The target is an ABM domain-containing protein from the SAR202 cluster.

Target sequence: MAHVLVKFSVESYAKWRPMFNANESFRAQAGCQSAQVFRDGNNPFEILVLFEWDELENARKFSTSPELKAAMEESGVKGEAQFNFLHEV

Starting antibody Fv: VH: EVKLEESGGGLVQPGGSMKLSCAASGFTFSSPFSNWVRQSPEKGLEWVAEIVVLRFPTAIYYAESVKERFTILRDDSKSSVYLQMNSLRAEDTGIYYCSRITFDEERNQLRGMDVWGAGTTVTVSS VL: DIQMTQSPTSLSASVGETVTITCRTSENVEDLLTWYQQKQGKSPQVLVYNADNLADGVPSRFSGSGSGTQYSLKINSLQPEDFGTYYCQHGLSSPKTFGGGTKLEIK

Computed backbone of the complex, before any changes:
């Protein structure tokens, strides 16, 4: 089980959140097992998501896919997302 | 002005099949969410199915009570959404609405289901 | 599935009164809560979306409030045209379940 922490900004939480949830099946097909969503305590437009993935390589492949880029643009993600690909210690 | 019009309802026997249609007309701004909602006196409004058309993946969700019996379909060339209903049961009786969630440009938010058709009645009875 | 519990199930009130309908959710729906009005023989119409945004054309006597797992619709100064059934619905995830409805009768 691999973990990925992703940080990004959104234009509107009320636009982004339902669209993020609508993409759950898309992420699952790519190997995503779960997602835990956080809003930054100081900046409500900053989102962090802690994902569990079946394998880190699947997460890396997904992170650079044109499909993910399109989904982020459609849901109102601003700028570049920061990905941290993690091994549990 | 966006309008939705359902059709295809009627009387059907238990175990039968029926296909509902929802035609959109008027100028439509993008929203990826199309829904079927049904209503009966016993249950009130009940969400049935959703097709979410994102740029790449189409996501489809069903209420547990209709899963594996109903299929939601979208045909962009006809501006239409369909609900194929198989293995119909008496509890599927009701008024079936199609609806869409639209985007509030001013607030930069998704609205609730703010465009509805007038509904089409499905009666599952011997 | 997120369960939506509306109260009261039915309500009678006079023209000019103020009423409040509540919706309790089994999980935090993150303010993604919509209120609908349905008049007999008609399809539902949005009154309030995302907890407190009044839909276009809805009279200002309607207002929504709440957060987390508890939400309310308030109707000030009831008018004869306000009778009907009111539903809440969450928009967080699918299934986007509805509350059981509140029938408002005007006397």
């Amino acid at each position: 089980m691999a973990h990925v922490l992703v940080k990004f900004s959104v234009e509107s939480y009320a636009k982004w959140r339902p669209m993020f949830n609508a993409n759950e099946s898309f992420r699952a097909q790519a190997g995503c097992q779960s997602a835990q969503v956080f809003r930054d305590g100081n900046n409500p437009f900053e989102i962090l998501v802690l994902f569990e993935w079946d394998e880190l390589e699947n997460a890396r492949k997904f992170s650079t896919s044109p499909e993910l880029k399109a989904a982020m643009e459609e849901s109102g993600v601003k700028g570049e997302a920061q990905f941290n690909f993690l091994h549990e210690v | 002005e966006v309008k939705l019009e359902e059709s295809g309802g009627g009387l059907v026997q238990p175990g039968g099949s029926m296909k509902l249609s929802c035609a959109a007309s008027g100028f439509t701004f993008s929203s990826p969410f199309s829904n079927w909602v049904r209503q009966s006196p016993e249950k009130g409004l009940e969400w049935v199915a959703e097709i979410v058309v994102l740029r790449f993946p189409t996501a489809i969700y069903y209420a547990e009570s209709v899963k594996e019996r109903f299929t939601i379909l979208r045909d962009d060339s006809k501006s239409s959404v369909y609900l194929q209903m198989n293995s119909l049961r008496a509890e599927d009786t009701g008024i079936y609405y199609c609806s869409r969630i639209t985007f509030d440009e001013e607030r930069n938010q998704l609205r609730g289901m703010d465009v509805w058709g007038a509904g089409t009645t499905v009666t599952v009875s011997s | 599935d997120i369960q939506m519990t509306q109260s009261p199930t039915s309500l009678s009130a006079s023209v000019g009164e103020t009423v409040t309908i509540t919706c309790r959710t089994s999980e935090n729906v993150e303010d993604l809560l919509t209120w609908y009005q349905q008049k007999q023989g008609k399809s539902p119409q949005v009154l309030v979306y995302n907890a407190d945004n009044l839909a276009d054309g809805v009279p200002s006597r309607f207002s929504g409030s709440g957060s987390g797992t508890q939400y309310s619709l308030k109707i000030n100064s009831l008018q004869p045209e306000d009778f009907g059934t009111y539903y809440c619905q969450h928009g967080l995830s699918s299934p986007k379940t509805f509350g059981g409805g509140t029938k408002l009768e005007i006397k």

The structures and binding changes described here are computed predictions, not experimental observations.

## Variant 1

We begin with L:E30L and L:N50G, and the predicted effect is strongly negative. (H: and L: mark the heavy and light chains, each numbered sequentially; unprefixed residues are the target's.) In the parent, our best design so far, L:E30 in CDR-L1 hydrogen-bonds to Y13 and forms a salt bridge with R17, while L:N50 in CDR-L2 only grazes A14. The variant cannot be placed reliably on the target. Leucine can make neither polar bond, a plausible cause, though the two substitutions cannot be separated.

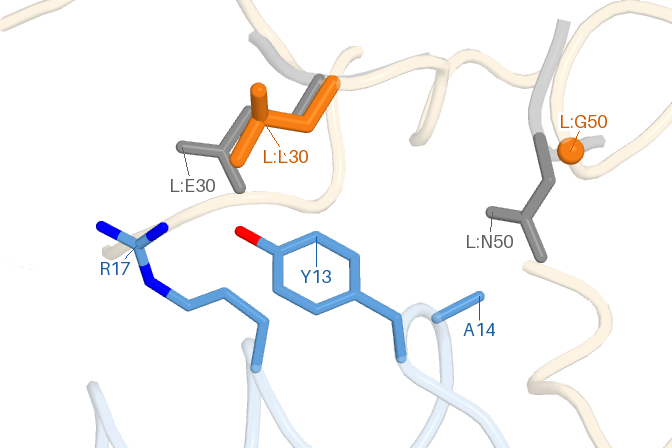
L:E30L and L:N50G near Y13, A14 and R17, with old side chains in gray, new ones in orange and target residues in blue. These views use one predicted model apiece and draw its polar contacts as dashes; some don't hold up in repeat predictions, and the text doesn't count them.

## Variant 2

With H:A59G, predicted binding is essentially unchanged. Alanine and glycine alike only brush A22 and S25 from CDR-H2. Nearby, H:T58 gains a hydrogen bond to N23, while H:R55 loses contact with E74 and H:P57 with F26. The methyl group seems to matter little, and we keep the parent.

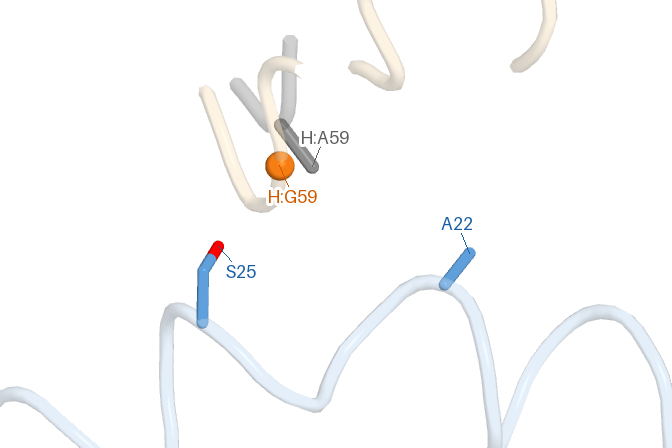
H:A59G beside A22 and S25.

## Variant 3

H:V52I is predicted to be advantageous. This CDR-H2 position rests against A22 before and after. Isoleucine keeps valine's branching near the backbone and adds a carbon, probably filling the space over the small alanine more fully. This becomes the parent.

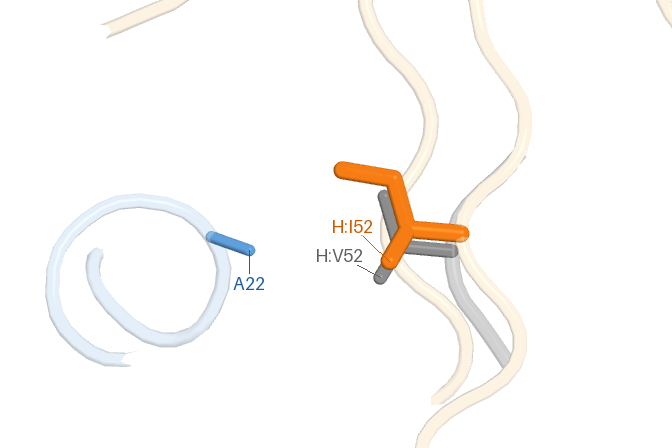
H:V52I beside A22.

## Variant 4

Next come H:I52L and H:L54Y, and predicted binding is reduced. Position 52 still meets A22 and position 54 still meets E74, while H:P32 and H:L110 even gain contact with M19. The contacts do not explain the decline, and either substitution could be responsible.

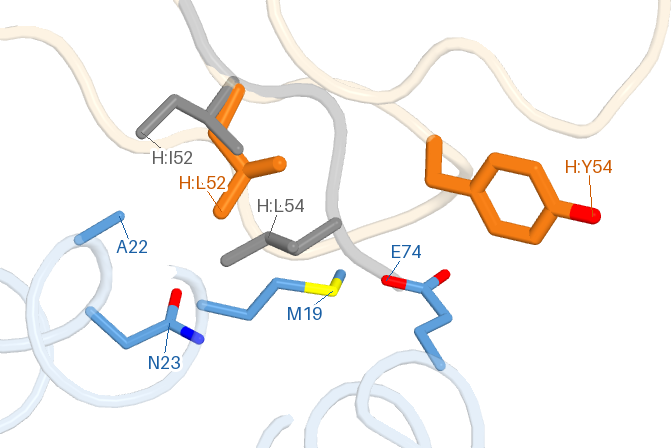
H:I52L and H:L54Y near M19, A22, N23 and E74, with the old binder laid onto the new pose.

## Variant 5

For H:L110N, the predicted effect is negative. The CDR-H3 leucine lies against P18, a natural partner for a hydrophobic side chain, whereas asparagine only skims A14 and K15. Other contacts shift, with H:F33 reaching P18 and L:S93 leaving N21. In this setting, asparagine seems to give up packing without finding a hydrogen bond in return.

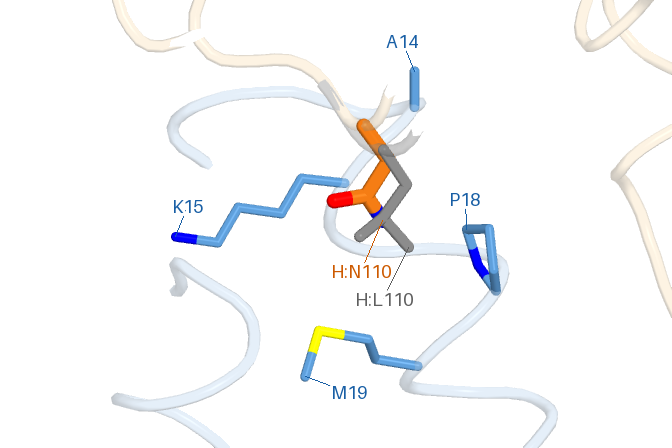
H:L110N among A14, K15, P18 and M19.

## Variant 6

H:Q109V is predicted to be damaging. Both side chains touch A14 from CDR-H3, but H:F33 loses M19 and L:S93 loses N21. Perhaps the short, branched valine changes how the loop sits, disturbing contacts farther away.

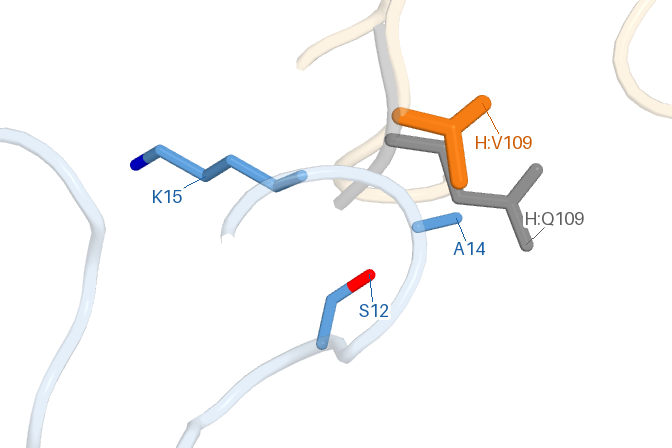
H:Q109V near S12, A14 and K15.

## Variant 7

Predicted binding is sharply reduced by H:R55L. In the parent, this CDR-H2 arginine lies along A70 and E74, hydrogen-bonds to the backbone of A70 and forms a salt bridge with E73, while its own backbone bonds to E74. With leucine, no dependable binding arrangement emerges. This parent may rely on the arginine's polar contacts to hold the loop against that acidic stretch.

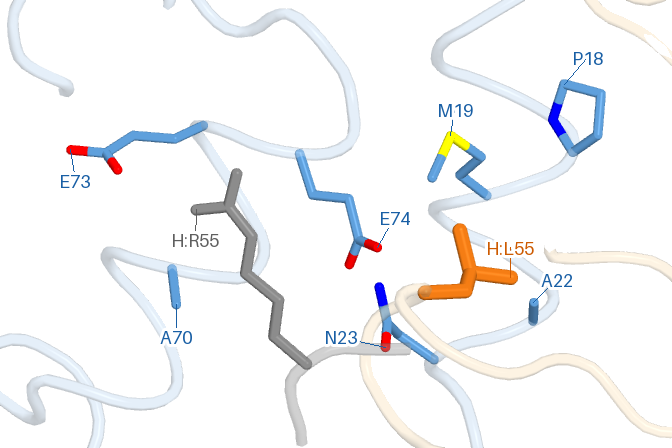
H:R55L, laid onto the earlier design's pose, with P18, M19, A22, N23, A70, E73 and E74.

## Variant 8

Now we pair H:R55D with L:S93R, and the predicted effect is strongly negative. The modelled complex is too uncertain to read new contacts from. Aspartate would bring negative charge toward E73 and E74, and arginine would add bulk where the CDR-L3 serine meets N21. Charge repulsion is plausible, but neither substitution is tested alone.

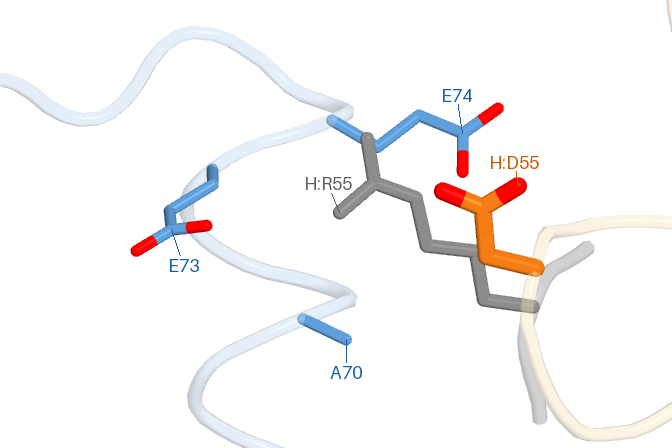
H:R55D near A70, E73 and E74.

## Variant 9

With H:P57N, predicted binding is improved. Proline in CDR-H2 touches F26 but cannot donate a hydrogen bond. Asparagine keeps that contact and bonds to N23, while neighboring H:F56 gains A70. A small amide appears well suited to this partly polar patch, and we carry it forward.

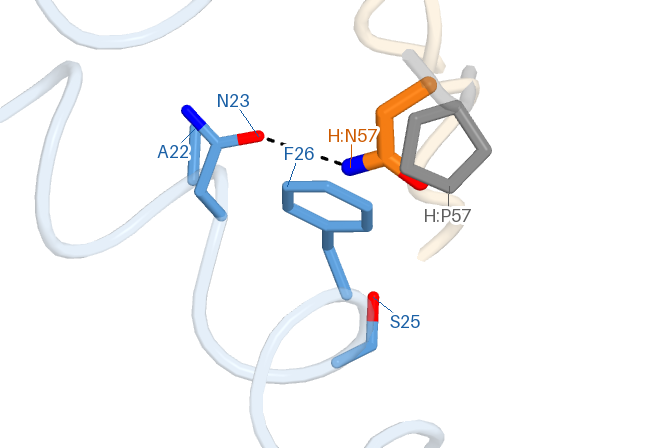
H:P57N near A22, N23, S25 and F26.

## Variant 10

H:F56L together with L:G91N is predicted to be tolerated, with no clear gain. Leucine covers E67 and A70 as phenylalanine does, and position 91 in CDR-L3 remains at the fringe of P18. An aromatic ring at H:56 may therefore be dispensable. The parent stays.

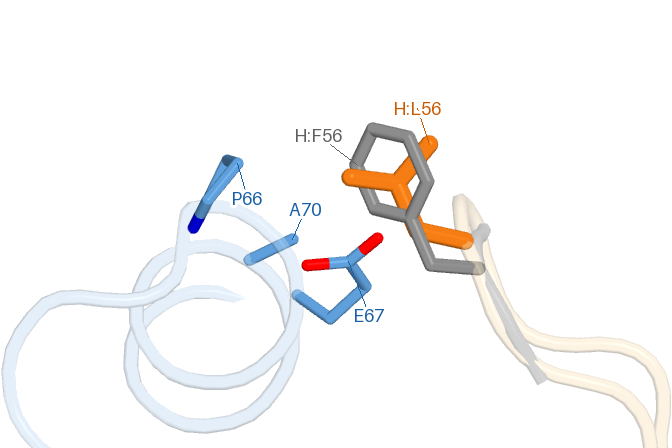
H:F56L near P66, E67 and A70.

## Variant 11

Combining H:R55Y and H:N57P is predicted to be severely damaging. No trustworthy placement is found. Tyrosine cannot reproduce the salt bridge with E73, and proline undoes the substitution that supplied the bond to N23. Both losses may contribute.

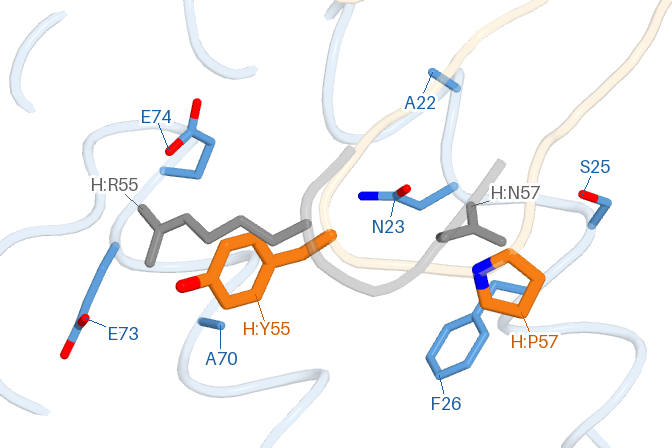
H:R55Y and H:N57P with A22, N23, S25, F26, A70, E73 and E74.

## Variant 12

The predicted effect of H:N108G is negative. This CDR-H3 position keeps its backbone hydrogen bond to S12, but glycine has no side chain to rest against that residue. A new bond from H:N57 to the backbone of A22 does not compensate. Lost packing or a more flexible loop could account for the decline.

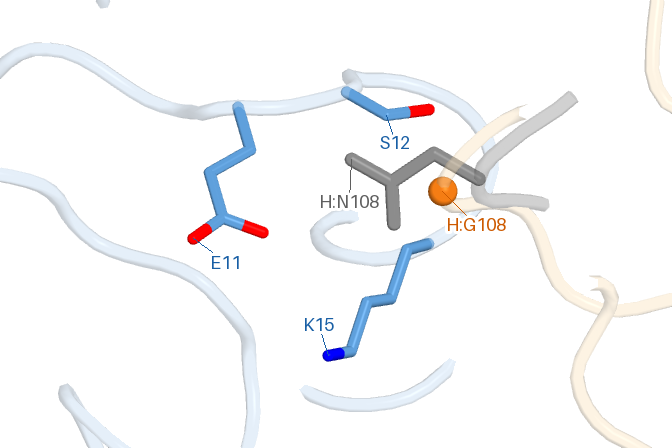
H:N108G near E11, S12 and K15.

## Variant 13

H:L110N returns alongside L:S93F, and predicted binding is improved. Position 110 gives up K15 and P18, but the asparagine now sits against A14 and hydrogen-bonds to its backbone. Phenylalanine at L:93 lies against N21, which serine hardly reaches in the parent. Elsewhere, H:N57 trades its bond to N23 for one to the backbone of A22, H:A59 gains A22, H:F103 gains M19, and H:Q109 leaves A14.

Since H:L110N alone was unfavorable, it is tempting to credit the aromatic ring. But the parent has also changed since then, so we credit the pair and carry both forward.

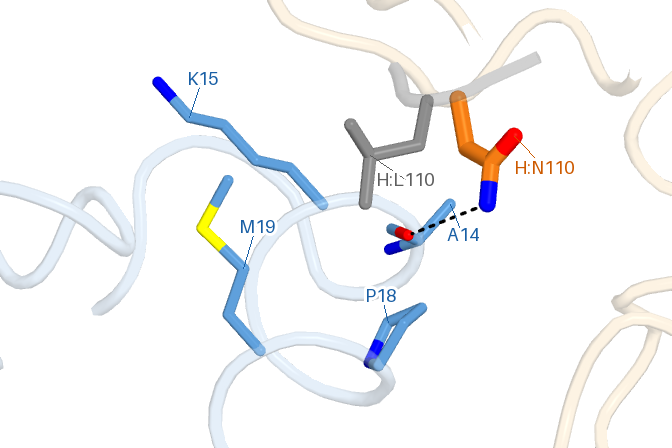
H:L110N with A14, K15, P18 and M19.

## Variant 14

For H:R55L with H:F103D, the predicted effect is positive. In CDR-H3, aspartate exchanges phenylalanine's packing against K15 and M19 for a salt bridge with K15. Leucine at H:55 preserves the contacts with A70 and E74, including the backbone hydrogen bond. H:F56 gains F26 and H:N110 gains K15, while H:N108 loses its bond to S12.

Why might leucine fit now, after its large predicted penalty earlier? In this parent, the arginine already lacks its bonds to E73 and the A70 backbone, so there may be less to lose. The new salt bridge may also help, though its share is not isolated. Both substitutions enter the parent.

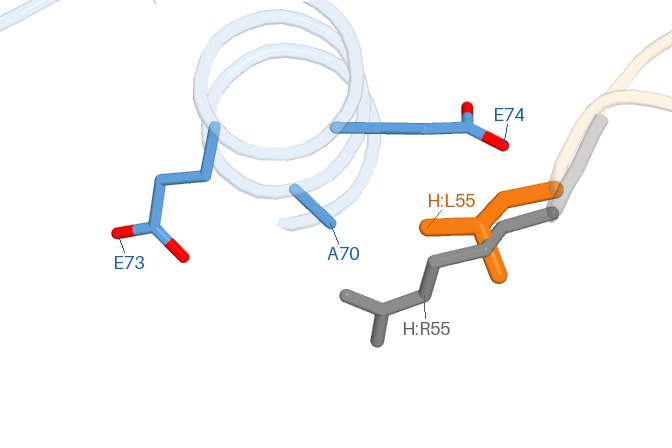
H:R55L beside A70, E73 and E74.

## Variant 15

L:L32Y is predicted to be damaging. The CDR-L1 leucine nestles against Y13, A14 and R17. Tyrosine keeps A14 and reaches P18 but loses the other two. L:E30 stops packing against Y13, and H:N108 and H:N110 lose interactions with K15, although H:N108 regains its bond to S12. The larger ring seems to unsettle the fit along this helix.

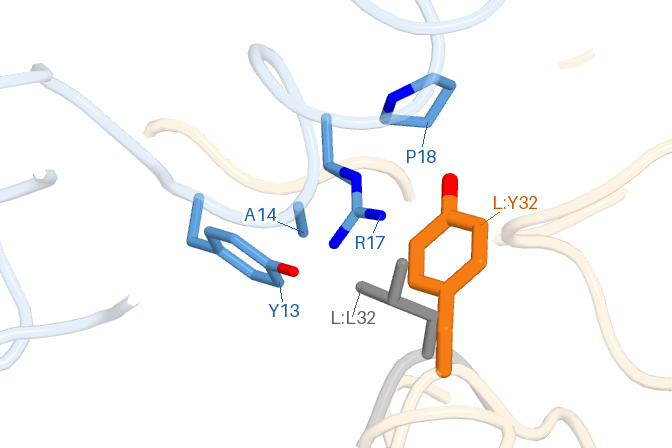
L:L32Y among Y13, A14, R17 and P18.

## Variant 16

With H:N57W and H:D103I, predicted binding is greatly reduced. Tryptophan touches S25 and F26 but forfeits asparagine's hydrogen bonds to S25 and the backbone of A22. Isoleucine touches K15 but cannot pair with its charge. H:L54, H:L55 and H:A59 also lose contact with M19, A70 and A22, respectively. Hydrophobic bulk appears a poor replacement for these polar bonds, though we cannot apportion the loss.

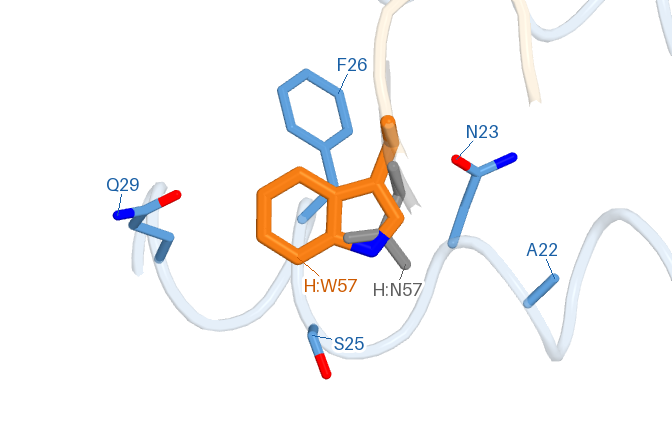
H:N57W near A22, N23, S25, F26 and Q29.

## What the target wants

The best design is variant 14, carrying H:V52I, H:R55L, H:P57N, H:F103D, H:L110N and L:S93F. Its predicted binding is greatly improved over the start, and its interface is modelled with confidence.

Final sequence: VH: EVKLEESGGGLVQPGGSMKLSCAASGFTFSSPFSNWVRQSPEKGLEWVAEIIVLLFNTAIYYAESVKERFTILRDDSKSSVYLQMNSLRAEDTGIYYCSRITDDEERNQNRGMDVWGAGTTVTVSS VL: DIQMTQSPTSLSASVGETVTITCRTSENVEDLLTWYQQKQGKSPQVLVYNADNLADGVPSRFSGSGSGTQYSLKINSLQPEDFGTYYCQHGLFSPKTFGGGTKLEIK

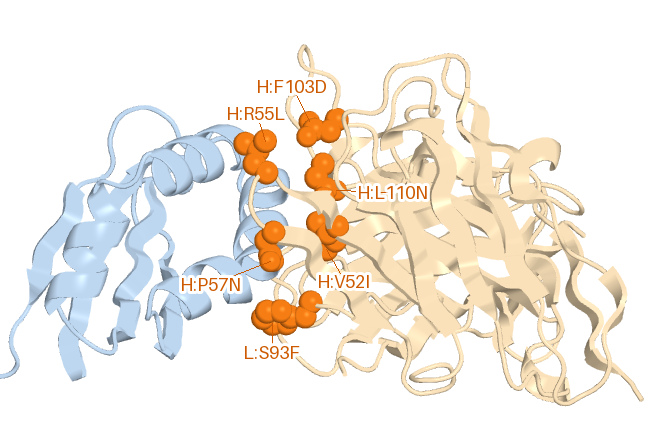
The final complex, with the target in pale blue, the binder in pale orange and side chains that differ from the start as orange spheres.

The predictions favor acidic partners for the target's basic residues: L:E30 for R17 and H:D103 for K15. They favor hydrophobic coverage of the surrounding helical surface, with L:L32 against Y13, A14 and R17, H:F33 against P18 and M19, and H:I52 and H:L54 over A22. At N21, L:L92 supplies a backbone hydrogen bond and L:F93 an aromatic face. Small amides suit the polar spots, with H:N57 bonding to S25 and the A22 backbone, and H:N108 to E11 and K15.

Along E67 to E74, phenylalanine or leucine appears to serve at H:56. Leucine at H:55, like asparagine at H:110, is favored only in combination with other changes, so neither should be transplanted on its own.

The predictions argue against tyrosine at L:32, glycine at H:108 and valine at H:109. They also disfavor combinations that put an acid at H:55, facing the target's glutamates, or that trade the polar bonds of L:E30, H:N57 and H:D103 for hydrophobic side chains.